Scientist: The target is an AcrR family transcriptional regulator from the Rhizobium/Agrobacterium group: MRVKTEKKKNEIISIAGELFLSQGYGSVSMATIAAAVGGSKGTLYGYFSSKEEVFAAFVVSAGQQRWEEFIALEEVPASVEARLMALARRYLRFLLSNEIMSVNRLVIAEAGRFPELGKIFYDNGPKSVIGVIASTLQQSAETGELTIDDPVSEAWRFKSLCEARLVEQCLWGIRSNVTDAEIMENVRPACAIFLKSHRP

The starting nanobody, numbered sequentially rather than by an antibody scheme, is: EVQLVESGGGLVKPGGSLRLSCAASGFTLSNAEMFWFRQAPGKEREFVSAIEVDGFTRYADSVKGRFTISRDNAKNSLYLQMNSLRAEDTAVYYCVTFYDQDGINFLYWGQGTLVTVSS

This is the structural model for those sequences.
């Protein structure tokens, strides 16, 4: 695979992503994307076989840098409280980024009409997000710092606790430009509840 | 059991080269997205490079053009060729992957290998 080929693939993804966000998933066709890229349908089909594949690639691409920042775990062996707070902070910084929030709004708005959107989104985002959280919880349980029966189930609960109030307000558009301090204020009670429920 | 074991770290002068290796066991490396992360003393861990299942590669801006990620499927191993090393590249380097277990992509880290760039 040549560097030039990857550059073209990324150009297609970027342009298609802008179309999905501005026009909605249903209004965008492979022909629409081809016209916007300025090439033939044949060139587009050389990279992607369907609109669904382009959308999947967009989901991955839209949050790529933020994703990489999220999975970069803190090195310092801290108290279990500090570890959960760091995890929650990293998760909310990821989720509340403009890139990720935009994709979430699109999927929520359109998944009822296009069920494939939800599955594509889940398989390319949340499936791994839960994995990161579950891996962290499992590690804390293995050291005896937490009692966790099902790390996956508890990862979903931890995620939901961290999101409470703040993320919904952002999704509805009544809050924006959330600071680290506001994130920490929001997640501190979530971590306290989680710790209280999972003491050894 | 998923295991990732890094090797090839060491001391090198600025402008030099090193090749890091990561031996994977417990899964087929070519079926997983593979990452290199690093952590400099007193700094947060940061992304260095990734290779996707389909073979596409990504790099942090700070290493683009100097580092090359690759894999050898026959040896089930991941590599990072590091050229034109700078003092800022001094860090512990980690091999990282996600492994699908029952529909969830769990995150795994290796123990790390130390790279020191110093005159």
């Amino acid at each position: 695979m040549r560097v030039k080929t990857e550059k073209k693939k990324n150009e297609i993804i970027s342009i298609a992503g802008e179309l999905f966000l501005s026009q909605g998933y249903g209004s965008v066709s492979m022909a629409t994307i081809a016209a916007a890229v300025g090439g033939s349908k044949g060139t587009l089909y050389g990279y992607f076989s369907s609109k669904e594949e382009v959308f999947a690639a967009f989901v991955v691409s839209a949050g790529q840098q933020r994703w990489e920042e999220f999975i970069a775990l803190e090195e310092v062996p801290a108290s279990v409280e500090a570890r959960l707070m760091a995890l929650a902070r990293r998760y909310l910084r990821f989720l509340l980024s403009n890139e990720i929030m935009s994709v979430n709004r699109l999927v929520i708005a359109e998944a009822g009409r296009f069920p494939e959107l939800g599955k594509i989104f889940y398989d390319n985002g949340p499936k791994s997000v839960i994995g990161v959280i579950a891996s962290t919880l499992q590690q804390s349980a293995e050291t005896g710092e937490l009692t966790i029966d099902d790390p996956v189930s508890e990862a979903w609960r931890f995620k939901s606790l961290c999101e409470a109030r703040l993320v919904e307000q952002c999704l509805w558009g009544i809050r924006s430009n959330v600071t680290d301090a506001e994130i920490m204020e929001n997640v501190r009670p979530a971590c306290a509840i989680f710790l209280k429920s999972h003491r050894p | 059991e998923v295991q990732l074991v890094e090797s090839g770290g060491g001391l090198v002068k600025p402008g030099g080269s090193l090749r890091l290796s990561c031996a994977a066991s417990g899964f087929t490396l070519s079926n997983a997205e593979m990452f290199w992360f690093r952590q400099a003393p007193g700094k947060e861990r940061e992304f260095v490079s990734a290779i996707e299942v389909d073979g596409f590669t990504r790099y942090a801006d700070s290493v683009k053009g100097r580092f090359t990620i690759s894999r050898d499927n026959a040896k089930n191993s991941l590599y990072l060729q590091m050229n034109s090393l700078r003092a800022e590249d001094t860090a512990v380097y980690y091999c990282v992957t996600f492994y699908d277990q029952d529909g969830i992509n769990f995150l795994y880290w290796g123990q790390g290998t130390l790279v020191t760039v110093s005159s």

Colleague: Every structure and binding outcome here is computed, not measured.

Scientist: Do F56E, R58F, G103D and N105Q together make the binder stick better?

Colleague: No, predicted binding is far worse, and no reliable pose emerges. In the starting CDR2, F56 rests against target E6 and K9, while R58 forms a salt bridge with target E68. In CDR3, G103 grazes target K127 and N105 hydrogen-bonds to target K127 and S128. Phenylalanine cannot keep that salt bridge, but any of the substitutions could be responsible.

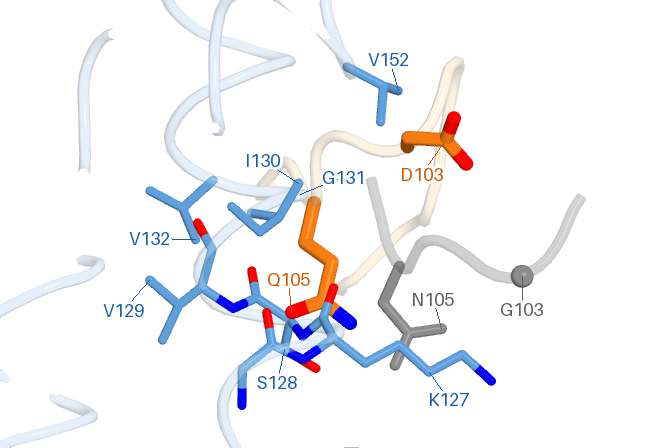
N105Q and G103D are overlaid on the earlier pose near target K127 and S128, with old side chains gray, new ones orange and target residues blue. Each close-up shows one of several predicted models, with close polar atoms joined by dashes; some don't hold up in repeat predictions, and the text doesn't count them.

Scientist: What are T57H, R58L, N105Q and F106N likely to do to the starting design?

Colleague: Likely diminish binding greatly, with no dependable pose predicted. CDR2's T57 only brushes target E6, but R58's charge goes again, along with the CDR3 ring that covers target A134 and V152. Both losses may matter.

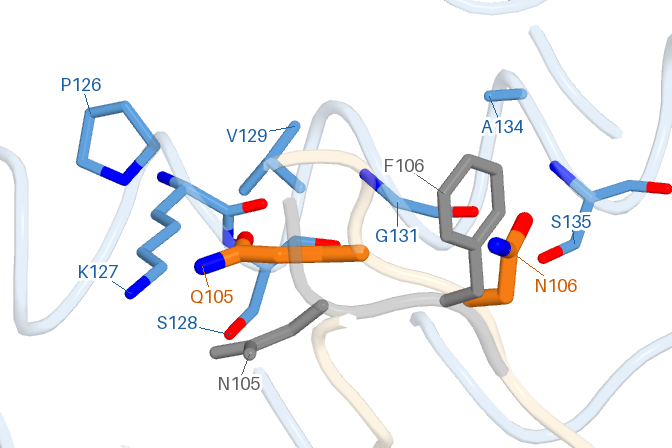
N105Q and F106N are overlaid on the earlier pose near target K127, S128 and A134.

Scientist: Is the E52T, F98L, D100W, L107V mutant affinity-enhancing, affinity-reducing or neutral?

Colleague: Affinity-enhancing in the prediction, so it becomes the best design so far. In CDR3, L98 keeps contact with target W67 and I71, V107 stays against target V132, and W100 trades a salt bridge with target K127 for packing, plausibly along the lysine's hydrocarbon stem. Position 52 in CDR2 has no steady contact either way. The pose shifts, seating binder I104 against target A134, S135 and P151 and breaking salt bridges to target R90 and K9. No single substitution can take the credit.

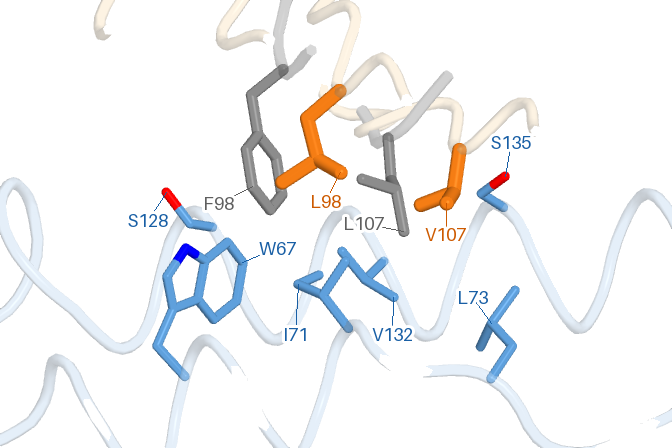
F98L and L107V are shown with target W67, I71 and V132.

Scientist: Does adding E33M, L98Q, D102Y and I104N make the association less stable?

Colleague: Yes, the modelled association is far less stable, with no trustworthy pose. E33 in CDR1 and D102 in CDR3 hardly reach the target, whereas L98 and I104 supply nonpolar packing. Turning those into polar amides is a plausible cause.

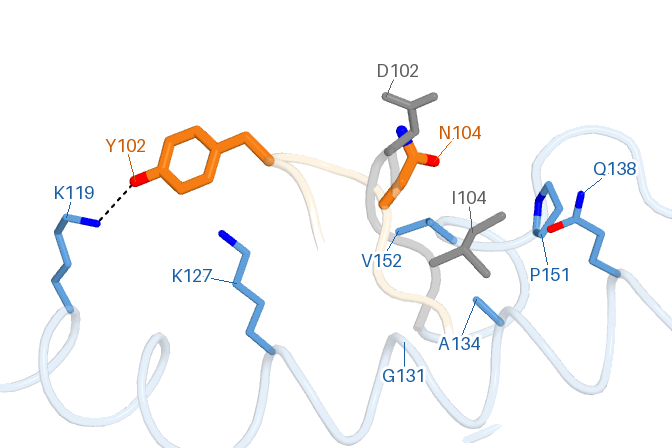
I104N and D102Y are shown with target A134, P151 and V152.

Scientist: Choose one label for E33M with I104Y: beneficial, detrimental or neutral.

Colleague: Strongly detrimental to predicted binding, and the pose is uncertain. Tyrosine may be too bulky for isoleucine's place by target A134 and P151, though E33M, near target W67, could contribute.

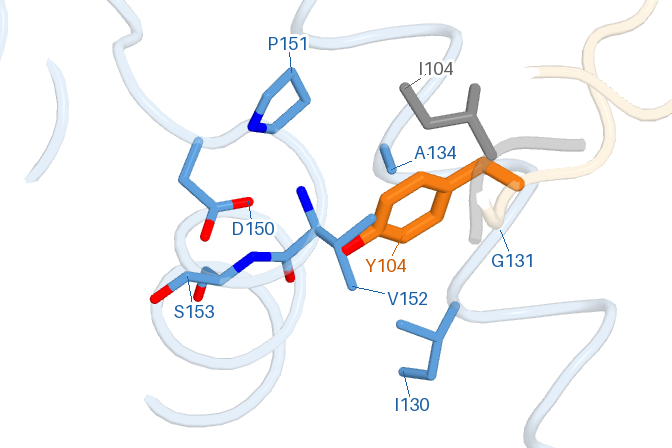
I104Y is overlaid on the earlier pose near target A134, P151 and V152.

Scientist: Do V96F and N105H in CDR3 make the binder stick better?

Colleague: No, predicted binding is worse. F96 packs against target I71, which valine only skims. H105 keeps the backbone hydrogen bond with target G131 and adds one to S135. However, binder V107 leaves target V132, and framework E44 approaches the like-charged target E74. The contacts don't clearly explain the decline.

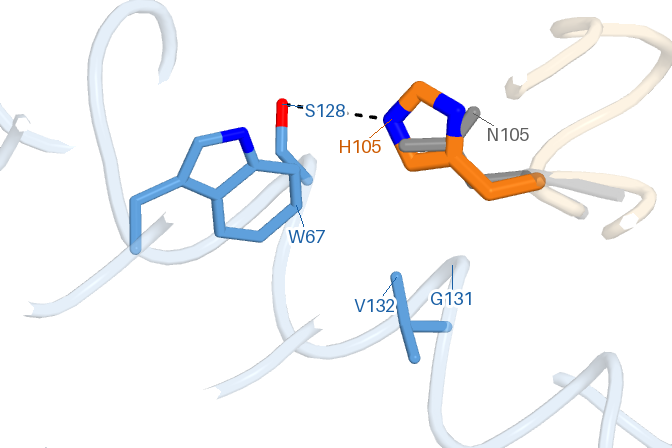
N105H is shown with target W67, S128, G131 and V132.

Scientist: What's I104V alone likely to do?

Colleague: Likely diminish binding sharply, according to the prediction. Valine sits against target I130, G131 and V152 instead of A134, S135 and P151. Some starting contacts return elsewhere, but binder L98 loses target I71, and N105 loses its hydrogen bonds to the backbone of target S128 and G131. Isoleucine's extra carbon seems to help hold the loop in position.

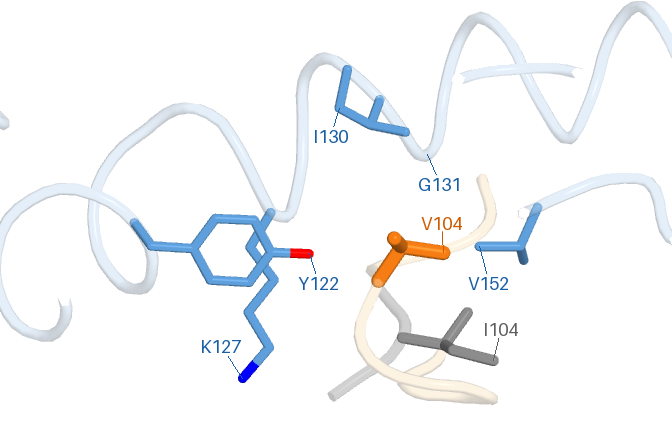
I104V is shown near target I130, G131 and V152, with the old binder overlaid on the new pose.

Scientist: How would you classify I104T?

Colleague: Severely affinity-reducing in the prediction, with no settled pose. Threonine branches like isoleucine but is shorter and polar. Taken with the other replacements, this suggests the patch at target A134 and P151 needs both isoleucine's shape and its nonpolar surface.

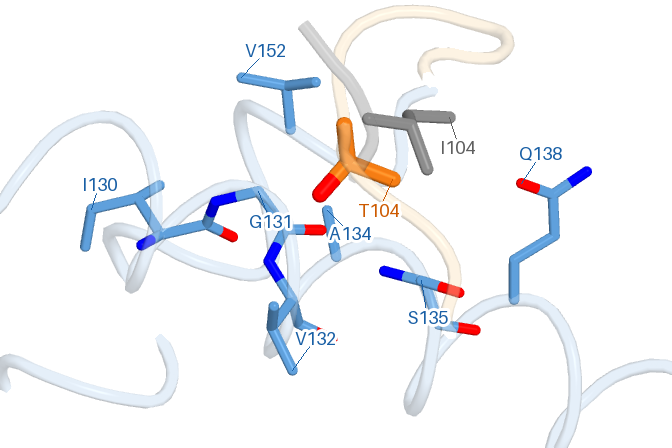
I104T is overlaid on the earlier pose near target A134, S135 and V152.

Scientist: Does N105L make the association less stable?

Colleague: No, the computed association becomes more stable, and this mutant is now the best design so far. Leucine gives up asparagine's hydrogen bond to the target S128 backbone, but extends the packing from target G131 and V132 to W67 and S128. Its backbone still bonds to G131 and now also to target S135, while framework E44 and R45 meet target E74. A nonpolar side chain apparently suits the surface formed by W67 and V132.

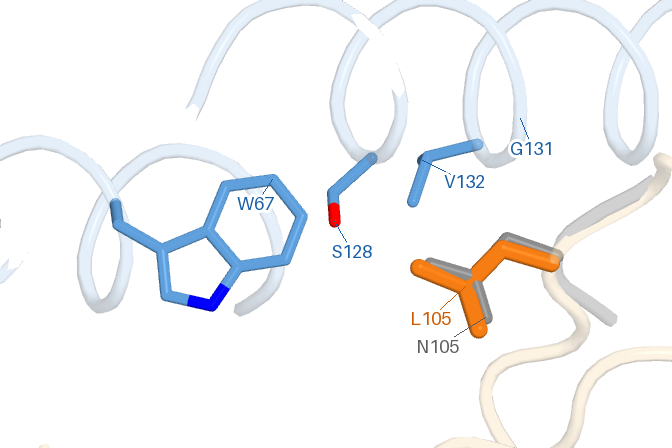
N105L is shown with target W67, S128, G131 and V132.

Scientist: Which label fits G55R, T57K, G103F and L105Y together?

Colleague: Detrimental, with a large predicted loss and no convincing pose. The CDR2 positions 55 and 57 make little contact beforehand. In CDR3, aromatic rings replace a glycine beside target G131 and V152 and the well-packed L105, so crowding is possible, though the cause isn't isolated.

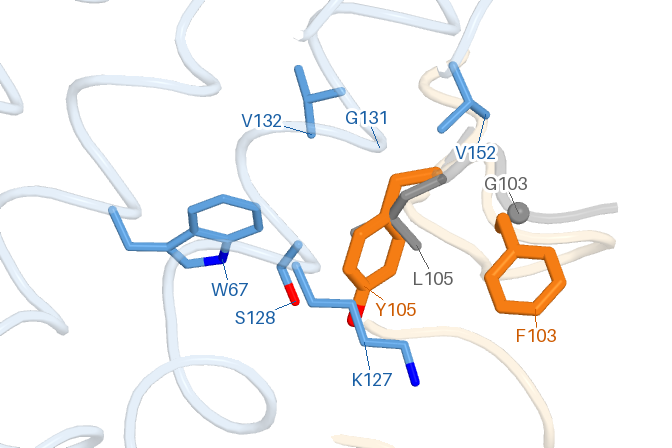
L105Y and G103F are shown with target W67, G131 and V152.

Scientist: Do L29I and M34N make the binder stick better?

Colleague: No, predicted binding stays roughly where it was. Neither CDR1 position holds a steady target contact before or after, and neither substitution is kept.

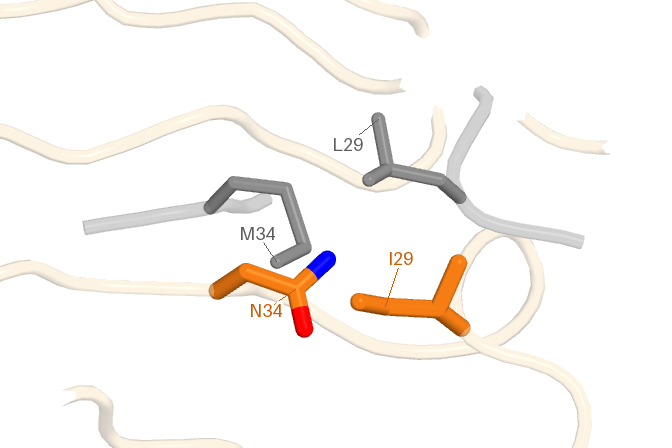
L29I and M34N are shown with no target residue close enough to draw.

Scientist: What are N31D and G103D likely to do?

Colleague: Likely enhance binding, by the prediction, and both join the best design so far. Position 31 in CDR1 has no lasting contact either way. D103 skims target G131 and V152, as glycine does, and now K127 too. Attraction to that lysine is conceivable, but no salt bridge appears, so the contacts leave the gain unexplained.

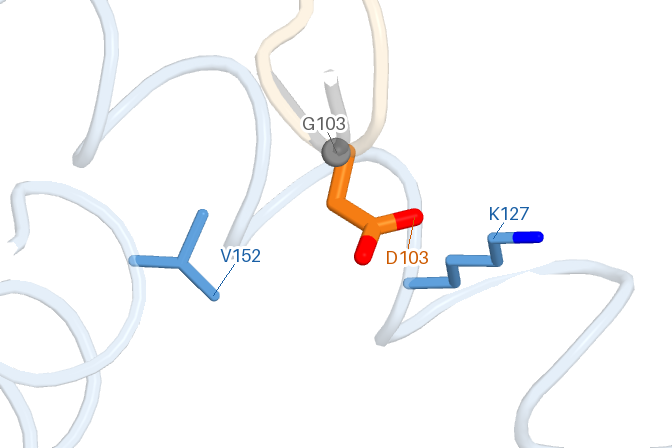
G103D is shown with target K127 and V152.

Scientist: Classify F56K with V107L.

Colleague: Neutral for predicted affinity, so they aren't carried forward. K56 gives up packing on target E6 and sits near the like-charged K9. L107 touches target I71 instead of V132, while binder L98 loses I71 and F106 gains target Q138. These positions may be tolerant, or the effects may cancel.

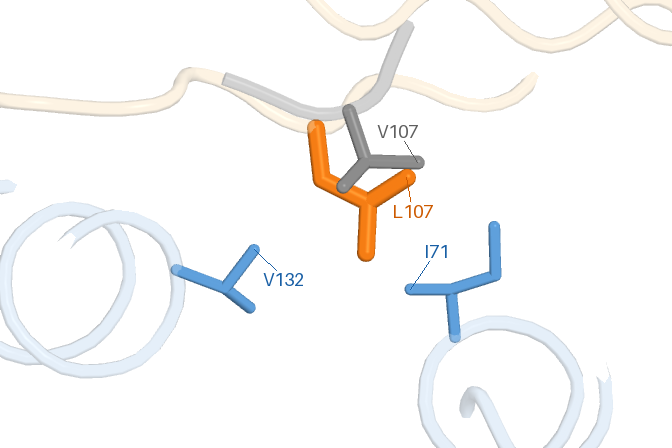
V107L is shown with target I71 and V132.

Scientist: Do F35N, F56N, W100F and D103G make the association less stable?

Colleague: Yes, it is predicted to be less stable. The asparagines lose the packing of CDR1's F35 on target I71 and of F56 on target E6. F100 reaches only target K127, where tryptophan also covers S128 and G131, and position 103 loses its charge. Reduced packing is a reasonable explanation for the combined effect.

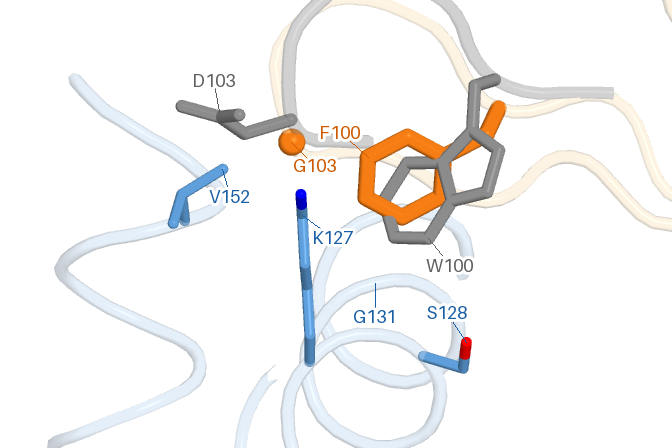
W100F and D103G are shown with target K127, S128, G131 and V152.

Scientist: Choose one label for F35Y, F56R, R58Y and L105T.

Colleague: Detrimental, by a wide predicted margin. Y35 keeps target I71 and adds a hydrogen bond to W67, but R56 loses target E6, and Y58 loses target Q64 and the E68 salt bridge. T105 hydrogen-bonds much as asparagine does and no longer reaches target W67. Together the losses appear to outweigh the new bonds.

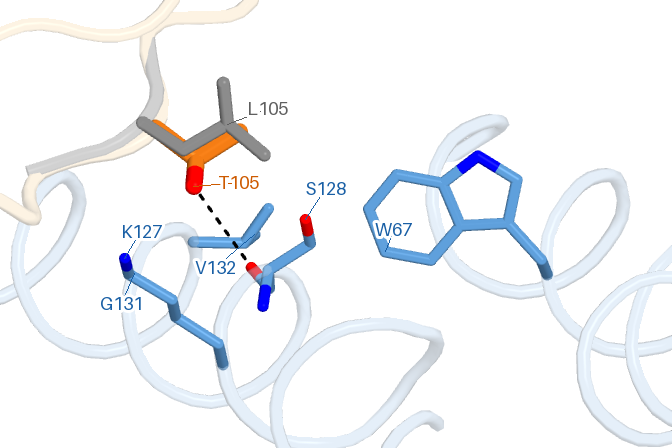
L105T is shown with target W67, S128, G131 and V132.

Scientist: Which design is best overall?

Colleague: The one carrying N31D, E52T, F98L, D100W, G103D, N105L and L107V. It is predicted to bind far better than the start, with a confidently modelled interface: EVQLVESGGGLVKPGGSLRLSCAASGFTLSDAEMFWFRQAPGKEREFVSAITVDGFTRYADSVKGRFTISRDNAKNSLYLQMNSLRAEDTAVYYCVTLYWQDDILFVYWGQGTLVTVSS

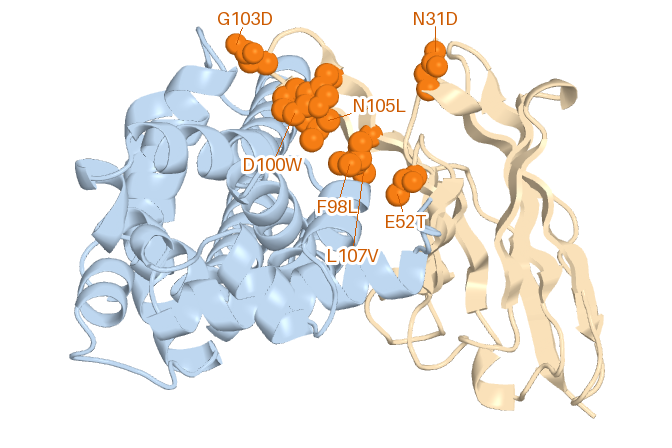
The final complex shows the target in pale blue and the binder in pale orange, with side chains that differ from the start as orange spheres.

Scientist: What does this target want from a binder?

Colleague: The predictions favor nonpolar CDR3 side chains fitted against its helices. The clearest evidence, from single substitutions, supports isoleucine at 104 against target A134, S135 and P151, and leucine at 105 against target W67 and V132, with its backbone bonded to G131 and S135.

Grouped substitutions support leucine at 98 by target W67 and I71, tryptophan at 100 over target K127, valine or leucine at 107, and perhaps aspartate at 103. They also favor keeping binder F35 on target I71 and binder R58 paired with target E68. Framework F37, F47 and W109 add aromatic packing around target E68 to A72, though their importance is untested.

The predictions argue against shortening I104 or making it polar. Less certainly, they also disfavor tyrosine at 104 or 105, polar residues at 35 or 98, and removing the charge at 58.